# Substitutions in an antibody Fv against a cyclic nucleotide-binding domain-containing protein

The target is a cyclic nucleotide-binding domain-containing protein from Bacteroidota, possibly a single domain of it: MNKNLLKENILKNVEISNADMNKICDHFEPYTVQKGEFLLTQGSICKFEGFVLEGCFRVFTLDKKGNENTLYFAAKDWWLMDLDSFMNQTPSDLNMQALENSKVLMIDKSNKQFLYEQLPVVEKLFRIMSQKSIAAWQRRVVRNHSLTAKERYQYFIDTYSEIASKLTDRQISSYLGITHEFLSKIKKKKE

The starting Fv, numbered sequentially along each chain (H: heavy, L: light; target residues take no prefix): VH: EVQLVESGGGLVKPGGSLRLSCAASGFPFRAYDMHWVRQTPEKRLEWVATISNNGGSTYFPDSVKGRFTISRDNAKNSLYLQMNSLRAEDTAVYYCARTTEDEQWGQPYAMGVWGQGTTVTVSS VL: DIVMTQTPLSLSVTPGQPASISCKSSQRLLNSLGNKLLNWYLQKPGQSPQLLIYYASNRASGVPDRFSGSGSGTDFTLKISRVEAEDVGVYYCMQSLQIPFTFGGGTKVEIK

The predicted pose of the binder on its target:
Amino acid sequence: MNKNLLKENILKNVEISNADMNKICDHFEPYTVQKGEFLLTQGSICKFEGFVLEGCFRVFTLDKKGNENTLYFAAKDWWLMDLDSFMNQTPSDLNMQALENSKVLMIDKSNKQFLYEQLPVVEKLFRIMSQKSIAAWQRRVVRNHSLTAKERYQYFIDTYSEIASKLTDRQISSYLGITHEFLSKIKKKKE
Amino acid sequence: EVQLVESGGGLVKPGGSLRLSCAASGFPFRAYDMHWVRQTPEKRLEWVATISNNGGSTYFPDSVKGRFTISRDNAKNSLYLQMNSLRAEDTAVYYCARTTEDEQWGQPYAMGVWGQGTTVTVSS
Amino acid sequence: DIVMTQTPLSLSVTPGQPASISCKSSQRLLNSLGNKLLNWYLQKPGQSPQLLIYYASNRASGVPDRFSGSGSGTDFTLKISRVEAEDVGVYYCMQSLQIPFTFGGGTKVEIK
């Protein structure tokens, strides 16, 4: 399986030698996931960190009434993980489901720990990716507090345009924290 | 559809003033930082001003600092550039631009959406 | 101010052939989060500029994959793997690491 996309992604975050790059990439294994399949189910331990080569995933929780609350979507060039469950090896509160046939590169905890011990640049890589992720989550929280539901929908369509074309209204409304019926009203008024 | 439409350009004498407006539509204007960028007759691009999404921060190059003011009215989806003490070198096409947002990679402060521009000519 | 220098000033390309544009900055364009704050724009004849690349290598939405950006430190490159008639125009690089944000002088791309 071609790992060039992973190499390009790593280079967006750190400067790294070809030898170190190849060593990192050699510890990632390819997996094919069919539409509708789960890489992680709520209550299971997350044993991997993944990088999406192709396809799209939805990461969400289910409450006791069965309501879906979507945290994010991951498509080509995105990382896919439950960091809390992966780091602590404790049950996850998240589901990760393929929305289309997908290909993922995965690394398990022992192999990631080996890379940390052997390659100092790996710690820099994951520190930088974590800091970028925290900044992005902070901005999303600010928008949730400051924008209306209509504005959040429009922002989502503007910024996630390629992913948005792959989603149902129920999935979008779950991400926005609004009802499917309310989203329908927002879209109807736009027409 | 995302649109930015500039207005208020014209001919003005050195030392004069103009106020440019940019009407935004098709996106949640108050969620985005906004920019003014100008293109000189020599086709050079020059950044002119930036304003944060809530209007709390503004930034200018030294060439216009103290002479230009950027403001926004989020209720009216409008961006403004007040230009005072105009000089011949301020002659340009002025573009309003929306900053680029990337949920994965953050804010590059690149100009992802541009208006059509409005022409300002400063001559005696 | 960070000075941005583009080469060549103009470029004539046979359709279907590759093109490469260089942008050099007077100082490194890396922020504390590892982002390379170098952006590329295309201004087609009679149009406003449009964003092609941000963070040195990220394609903007709707930009064909024949466009690629690369580089680090002070040296950056925009490549077009196969130039098409619609790619004609003036290409500008821009740094957004620090104010004032500054543009390169432009590179005009024409079809032979």
């Amino acid at each position: 399986m071609n790992k060039n996309l992973l190499k390009e992604n790593i280079l967006k975050n750190v400067e790294i030698s070809n030898a170190d790059m190849n060593k990192i990439c050699d510890h990632f294994e390819p997996y094919t996931v069919q539409k509708g399949e789960f890489l992680l189910t709520q209550g299971s331990i997350c044993k991997f960190e993944g990088f999406v080569l192709e396809g799209c995933f939805r990461v969400f929780t289910l409450d006791k009434k069965g309501n879906e609350n979507t945290l994010y979507f991951a498509a080509k060039d995105w990382w896919l993980m439950d960091l809390d469950s992966f780091m602590n090896q404790t049950p996850s509160d998240l589901n990760m489901q393929a929305l289309e046939n997908s290909k993922v590169l995965m690394i398990d905890k022992s192999n990631k720990q080996f890379l940390y011990e052997q390659l100092p640049v790996v710690e820099k890589l994951f520190r930088i990716m974590s800091q970028k992720s925290i900044a992005a989550w902070q901005r999303r929280v600010v928008r949730n507090h400051s924008l209306t539901a209509k504005e959040r929908y429009q922002y989502f369509i503007d910024t996630y345009s390629e992913i948005a074309s792959k989603l149902t209204d129920r999935q979008i409304s779950s991400y926005l924290g609004i009802t499917h019926e309310f989203l329908s009203k927002i879209k109807k008024k736009k027409e | 559809e995302v649109q930015l439409v500039e207005s208020g350009g014209g001919l003005v004498k050195p030392g004069g003033s103009l106020r440019l407006s940019c009407a935004a539509s098709g996106f949640p204007f108050r969620a985005y930082d906004m920019h003014w960028v100008r293109q000189t007759p020599e086709k050079r691009l020059e950044w002119v001003a930036t304003i944060s999404n809530n209007g709390g921060s503004t930034y200018f190059p030294d060439s216009v600092k103290g002479r230009f003011t950027i403001s926004r009215d989020n209720a009216k989806n409008s961006l403004y550039l007040q230009m005072n003490s105009l000089r011949a070198e301020d002659t340009a096409v002025y573009y309003c631009a929306r900053t680029t947002e990337d949920e994965q990679w953050g804010q590059p402060y690149a100009m992802g959406v541009w208006g059509q521009g409005t022409t300002v000519t400063v001559s005696s | 101010d960070i000075v941005m220098t583009q080469t060549p000033l103009s470029l004539s390309v046979t359709p279907g052939q590759p093109a490469s544009i260089s942008c050099k900055s007077s100082q490194r364009l890396l922020n504390s989060l590892g982002n390379k704050l170098l952006n590329w724009y295309l201004q087609k004849p009679g149009q406003s500029p449009q964003l092609l690349i941000y963070y040195a290598s990220n394609r903007a939405s709707g930009v064909p994959d024949r466009f690629s950006g690369s580089g680090s430190g002070t040296d950056f490159t925009l490549k077009i793997s196969r130039v098409e008639a619609e790619d004609v125009g003036v290409y500008y690089c821009m740094q957004s690491l620090q104010i004032p944000f500054t543009f390169g002088g432009g590179t005009k791309v024409e079809i032979k």

All structures and binding effects here come from computation rather than measurement.

## Design 1: R to K at position H:30, N to D at position L:31

These substitutions leave the Fv a stronger predicted binder than the starting design. H:K30 keeps the arginine's packing on L147 and salt bridge to E151, but loses its hydrogen bond to the S146 backbone. Neither residue at L:31 steadily touches the target, so the gain may be indirect, perhaps through a new hydrogen bond from L:N58 to K12. Both substitutions are carried forward.

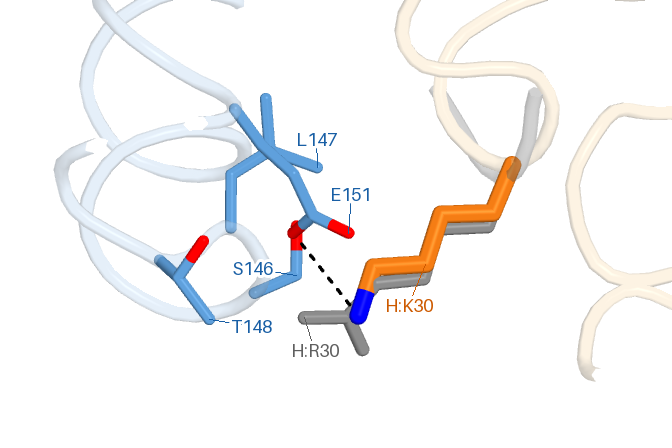
R to K at position H:30, with the old side chain gray, the new one orange, and target residues S146, L147, T148 and E151 blue. In every panel, a dashed line is a polar contact in that particular model; a bond that most other predictions lack is treated as absent in the text.

## Design 2: R to E at position H:98, Q to R at position H:104

For this Fv, predicted association is strongly disfavored relative to the running best. H:R98 forms a salt bridge with D158, which a glutamate would probably repel. H:Q104 hydrogen-bonds to W78 and the D77 backbone, a geometry the longer arginine may not match. The variant cannot be placed reliably on the target, so either substitution could be responsible.

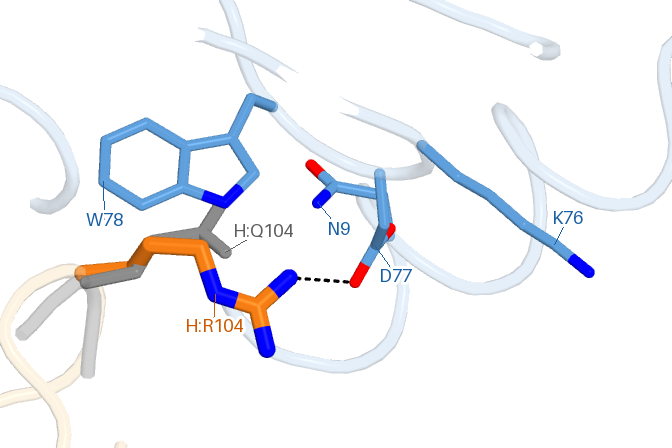
Q to R at position H:104, beside target residues N9, K76, D77 and W78.

## Design 3: G to L at position H:106, N to T at position L:58

Under this pair, computed affinity drops sharply. H:G106 only grazes R139, but the third heavy-chain loop may need glycine's small size or backbone freedom. Threonine at L:58 may also be too short to keep the hydrogen bond to K12. No dependable model of the complex emerges to check either idea.

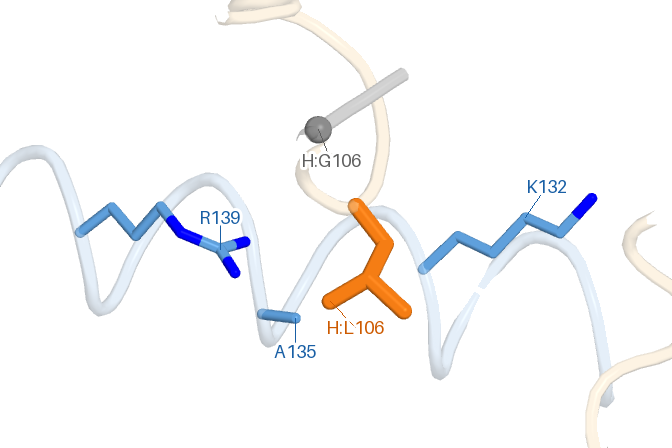
G to L at position H:106, near target residues K132, A135 and R139.

## Design 4: G to E at position H:106, L to F at position L:33

Together these make a much weaker predicted binder, with an uncertain binding mode. Glutamate could in principle pair with R139, so the result again suggests that H:106 has little room. However, the bulkier phenylalanine could also upset the packing of L:L33 against Q131.

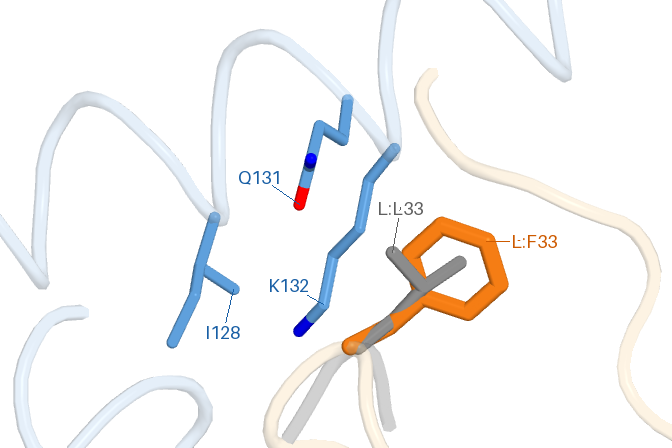
L to F at position L:33, with target residues I128, Q131 and K132.

## Design 5: P to A at position H:28, K to R at position H:30

With these substitutions, modelled association is favored over the running best. H:A28 keeps the proline's contact with E151 but gives up Q154 and Y155. The restored H:R30 regains the S146 backbone hydrogen bond, its broad guanidinium able to serve E151 as well. That bond or a less constrained loop may explain the gain. This becomes the running best.

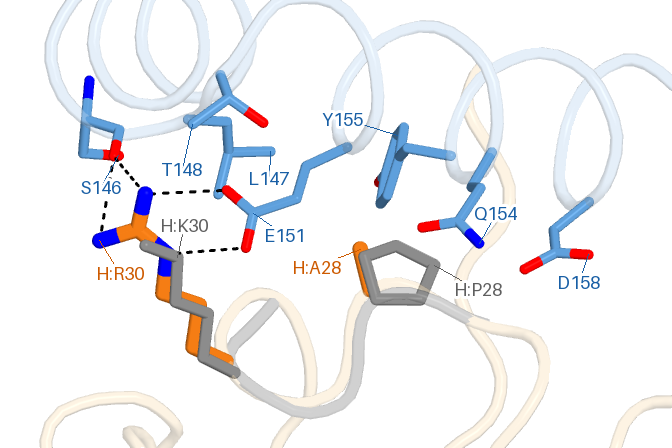
P to A at position H:28 and K to R at position H:30, with target residues including S146, L147, E151, Q154 and Y155.

## Design 6: F to W at position H:27, D to Q at position H:102

Predicted affinity falls steeply under this pair. H:W27, like the phenylalanine, only brushes Q154 and D158. The H:Q102 backbone gains a hydrogen bond to R139, and H:E101 gains one to Y155. Further along, however, H:Q104 loses its bond to D77, and H:W105 comes off N9 and K12. The loop seems to shift, trading away contacts worth more than the new ones.

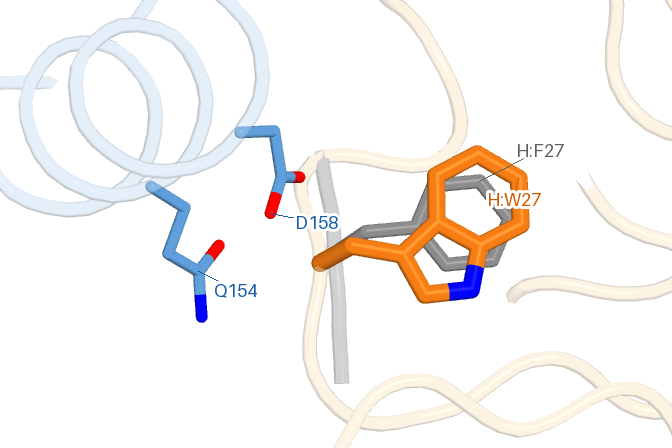
F to W at position H:27, near target residues Q154 and D158.

## Design 7: A to T at position H:28, W to G at position H:105

These leave a far weaker predicted binder, with no trustworthy placement on the target. Threonine is a modest change beside E151, whereas glycine removes the whole indole that lies against N9 and K12. The tryptophan is the likelier cause, in keeping with design 6, though neither design isolates it.

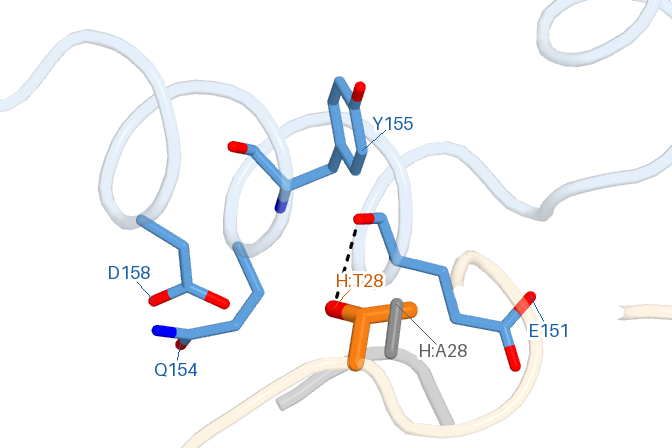
A to T at position H:28, with target residues E151, Q154, Y155 and D158.

## Design 8: G to F at position H:26, S to R at position L:57

Here computed association is on par with the running best, which stays in place. H:F26 skims Q154 just as glycine does. L:R57 reaches further than serine, forming a salt bridge with E8 and packing against L11 and K12. Meanwhile L:N58 exchanges its K12 hydrogen bond for packing, and L:L33 stops packing on K132. Gains and losses plausibly cancel.

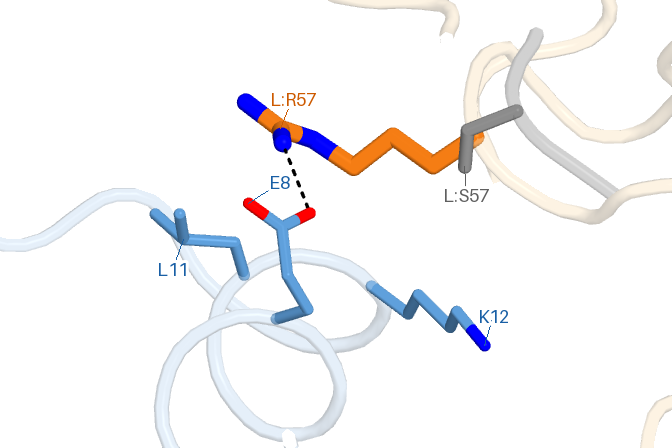
S to R at position L:57, with target residues E8, L11 and K12.

## Design 9: Y to R at position H:32, L to I at position L:33

Under these substitutions, expected affinity goes down. H:R32 still lies against Y155, turns the tyrosine's hydrogen bond with D158 into a salt bridge and bonds to T159, while H:E101 gains polar contacts with R143 and Y155. L:I33 keeps Q131 but loses both packing and a backbone hydrogen bond with K132. That loss, or the cost of burying charge in place of an aromatic ring, may outweigh the additions.

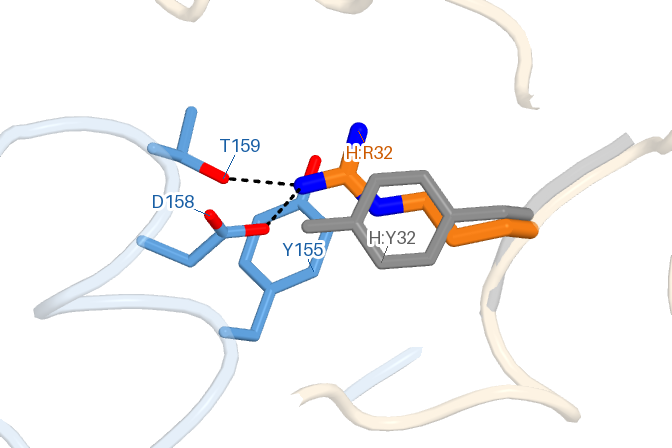
Y to R at position H:32, with target residues Y155, D158 and T159.

## Design 10: Q to D at position H:107, N to D at position L:58

The two aspartates make the Fv a much weaker binder in the prediction. H:Q107 rests against R139 and L:N58 hydrogen-bonds to K12, so acids look complementary. Yet aspartate is shorter than glutamine and costlier to desolvate than either amide. Without a reliable model of the complex, the cause stays open.

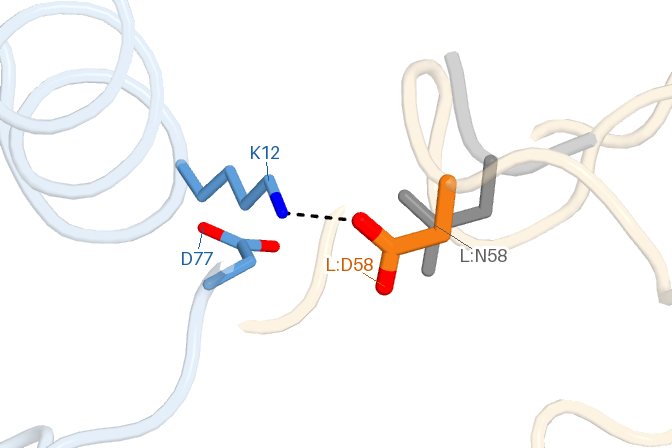
N to D at position L:58, near target residues K12 and D77.

## Design 11: A to R at position H:31, G to D at position H:106

For this variant, predicted association is heavily disfavored, and its position on the target is unresolved. H:A31 sits against L147 and Y155, where arginine may not fit. Replacing H:G106 again accompanies a large loss, as with leucine and glutamate, which points to size or backbone shape more than charge.

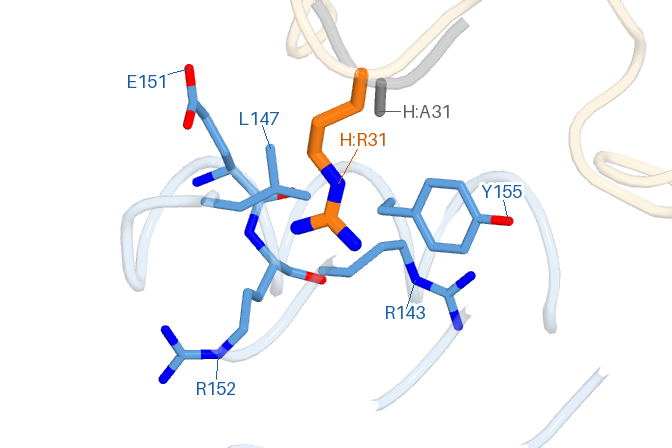
A to R at position H:31, laid onto the earlier design's pose, with target residues R143, L147, E151, R152 and Y155.

## Design 12: E to I at position H:101, N to E at position L:35

Modelled affinity declines with this pair. H:I101 packs against Y155 as the glutamate does, and H:E103 joins it there. L:E35 replaces the asparagine's hydrogen bond to K132 with packing and a salt bridge. These contacts do not explain the decline.

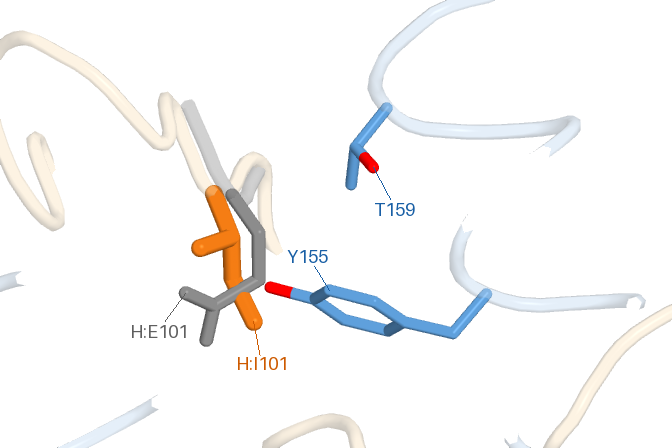
E to I at position H:101, with target residues Y155 and T159.

## Design 13: G to F at position H:26, R to I at position H:30

These leave an about equally good predicted binder and are not kept. H:F26 makes no lasting contact. H:I30 loses the bonds to S146 and E151, and H:A31 comes off L147, while H:E101 gains a hydrogen bond to Y155. The arginine's contacts appear either modest in value or compensated.

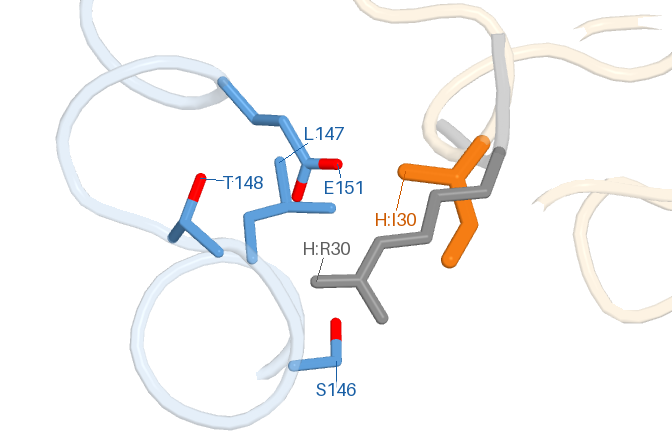
R to I at position H:30, with target residues S146, L147, T148 and E151.

## Design 14: G to Q at position H:26, S to D at position L:32

For the Fv carrying these, computed association is favored over the running best, and both are kept. H:Q26 adds glancing contacts with K190 and E191 to glycine's light touch on Q154. Neither residue at L:32 steadily engages the target. The contacts explain little, though the aspartate might help through longer-range attraction to basic residues such as K132.

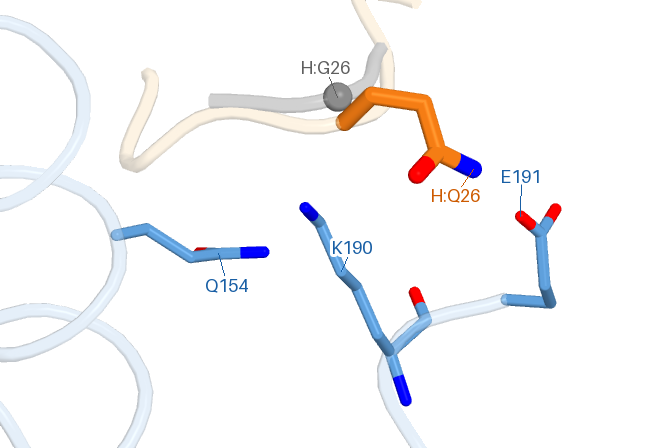
G to Q at position H:26, near target residues Q154, K190 and E191.

## The resulting Fv

Design 14 is the overall best, with a confidently modelled interface and far better predicted binding than the start. It differs from the start by H:Q26, H:A28, L:D31 and L:D32.

Its sequence: VH: EVQLVESGGGLVKPGGSLRLSCAASQFAFRAYDMHWVRQTPEKRLEWVATISNNGGSTYFPDSVKGRFTISRDNAKNSLYLQMNSLRAEDTAVYYCARTTEDEQWGQPYAMGVWGQGTTVTVSS VL: DIVMTQTPLSLSVTPGQPASISCKSSQRLLDDLGNKLLNWYLQKPGQSPQLLIYYASNRASGVPDRFSGSGSGTDFTLKISRVEAEDVGVYYCMQSLQIPFTFGGGTKVEIK

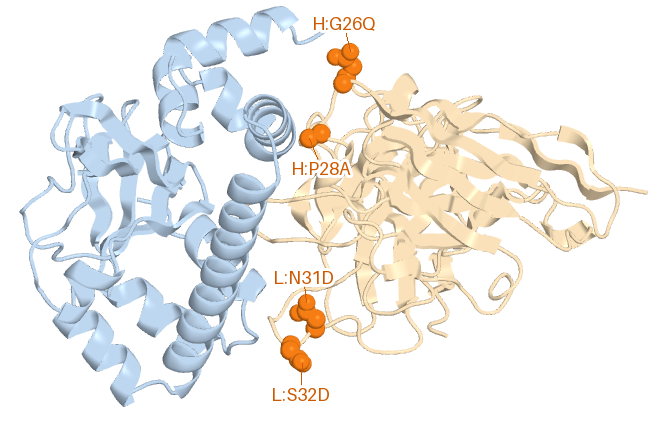
The whole final complex, target pale blue and binder pale orange, with side chains that differ from the start as orange spheres.

## What this target wants

The predictions favor preserving the third heavy-chain loop: basic H:R98 against D158, acidic H:E103 against R143, the H:Q104 amide at D77 and W78, aromatic H:W105 on N9 and K12, glycine at H:106 and neutral H:Q107 on R139. They also favor small H:A31 and aromatic H:Y32 against Y155, leucine at L:33 on Q131 and K132, and neutral amides at L:35 and L:58 facing K132 and K12. H:30 is more tolerant, accepting arginine, lysine or isoleucine.

Predicted gains come at the periphery, with alanine at H:28, glutamine at H:26 and aspartates at L:31 and L:32, although paired substitutions leave individual credit uncertain. The predictions argue against crowding the small residues at H:31 and H:106, removing the tryptophan, or giving up established packing and hydrogen bonds for a new salt bridge.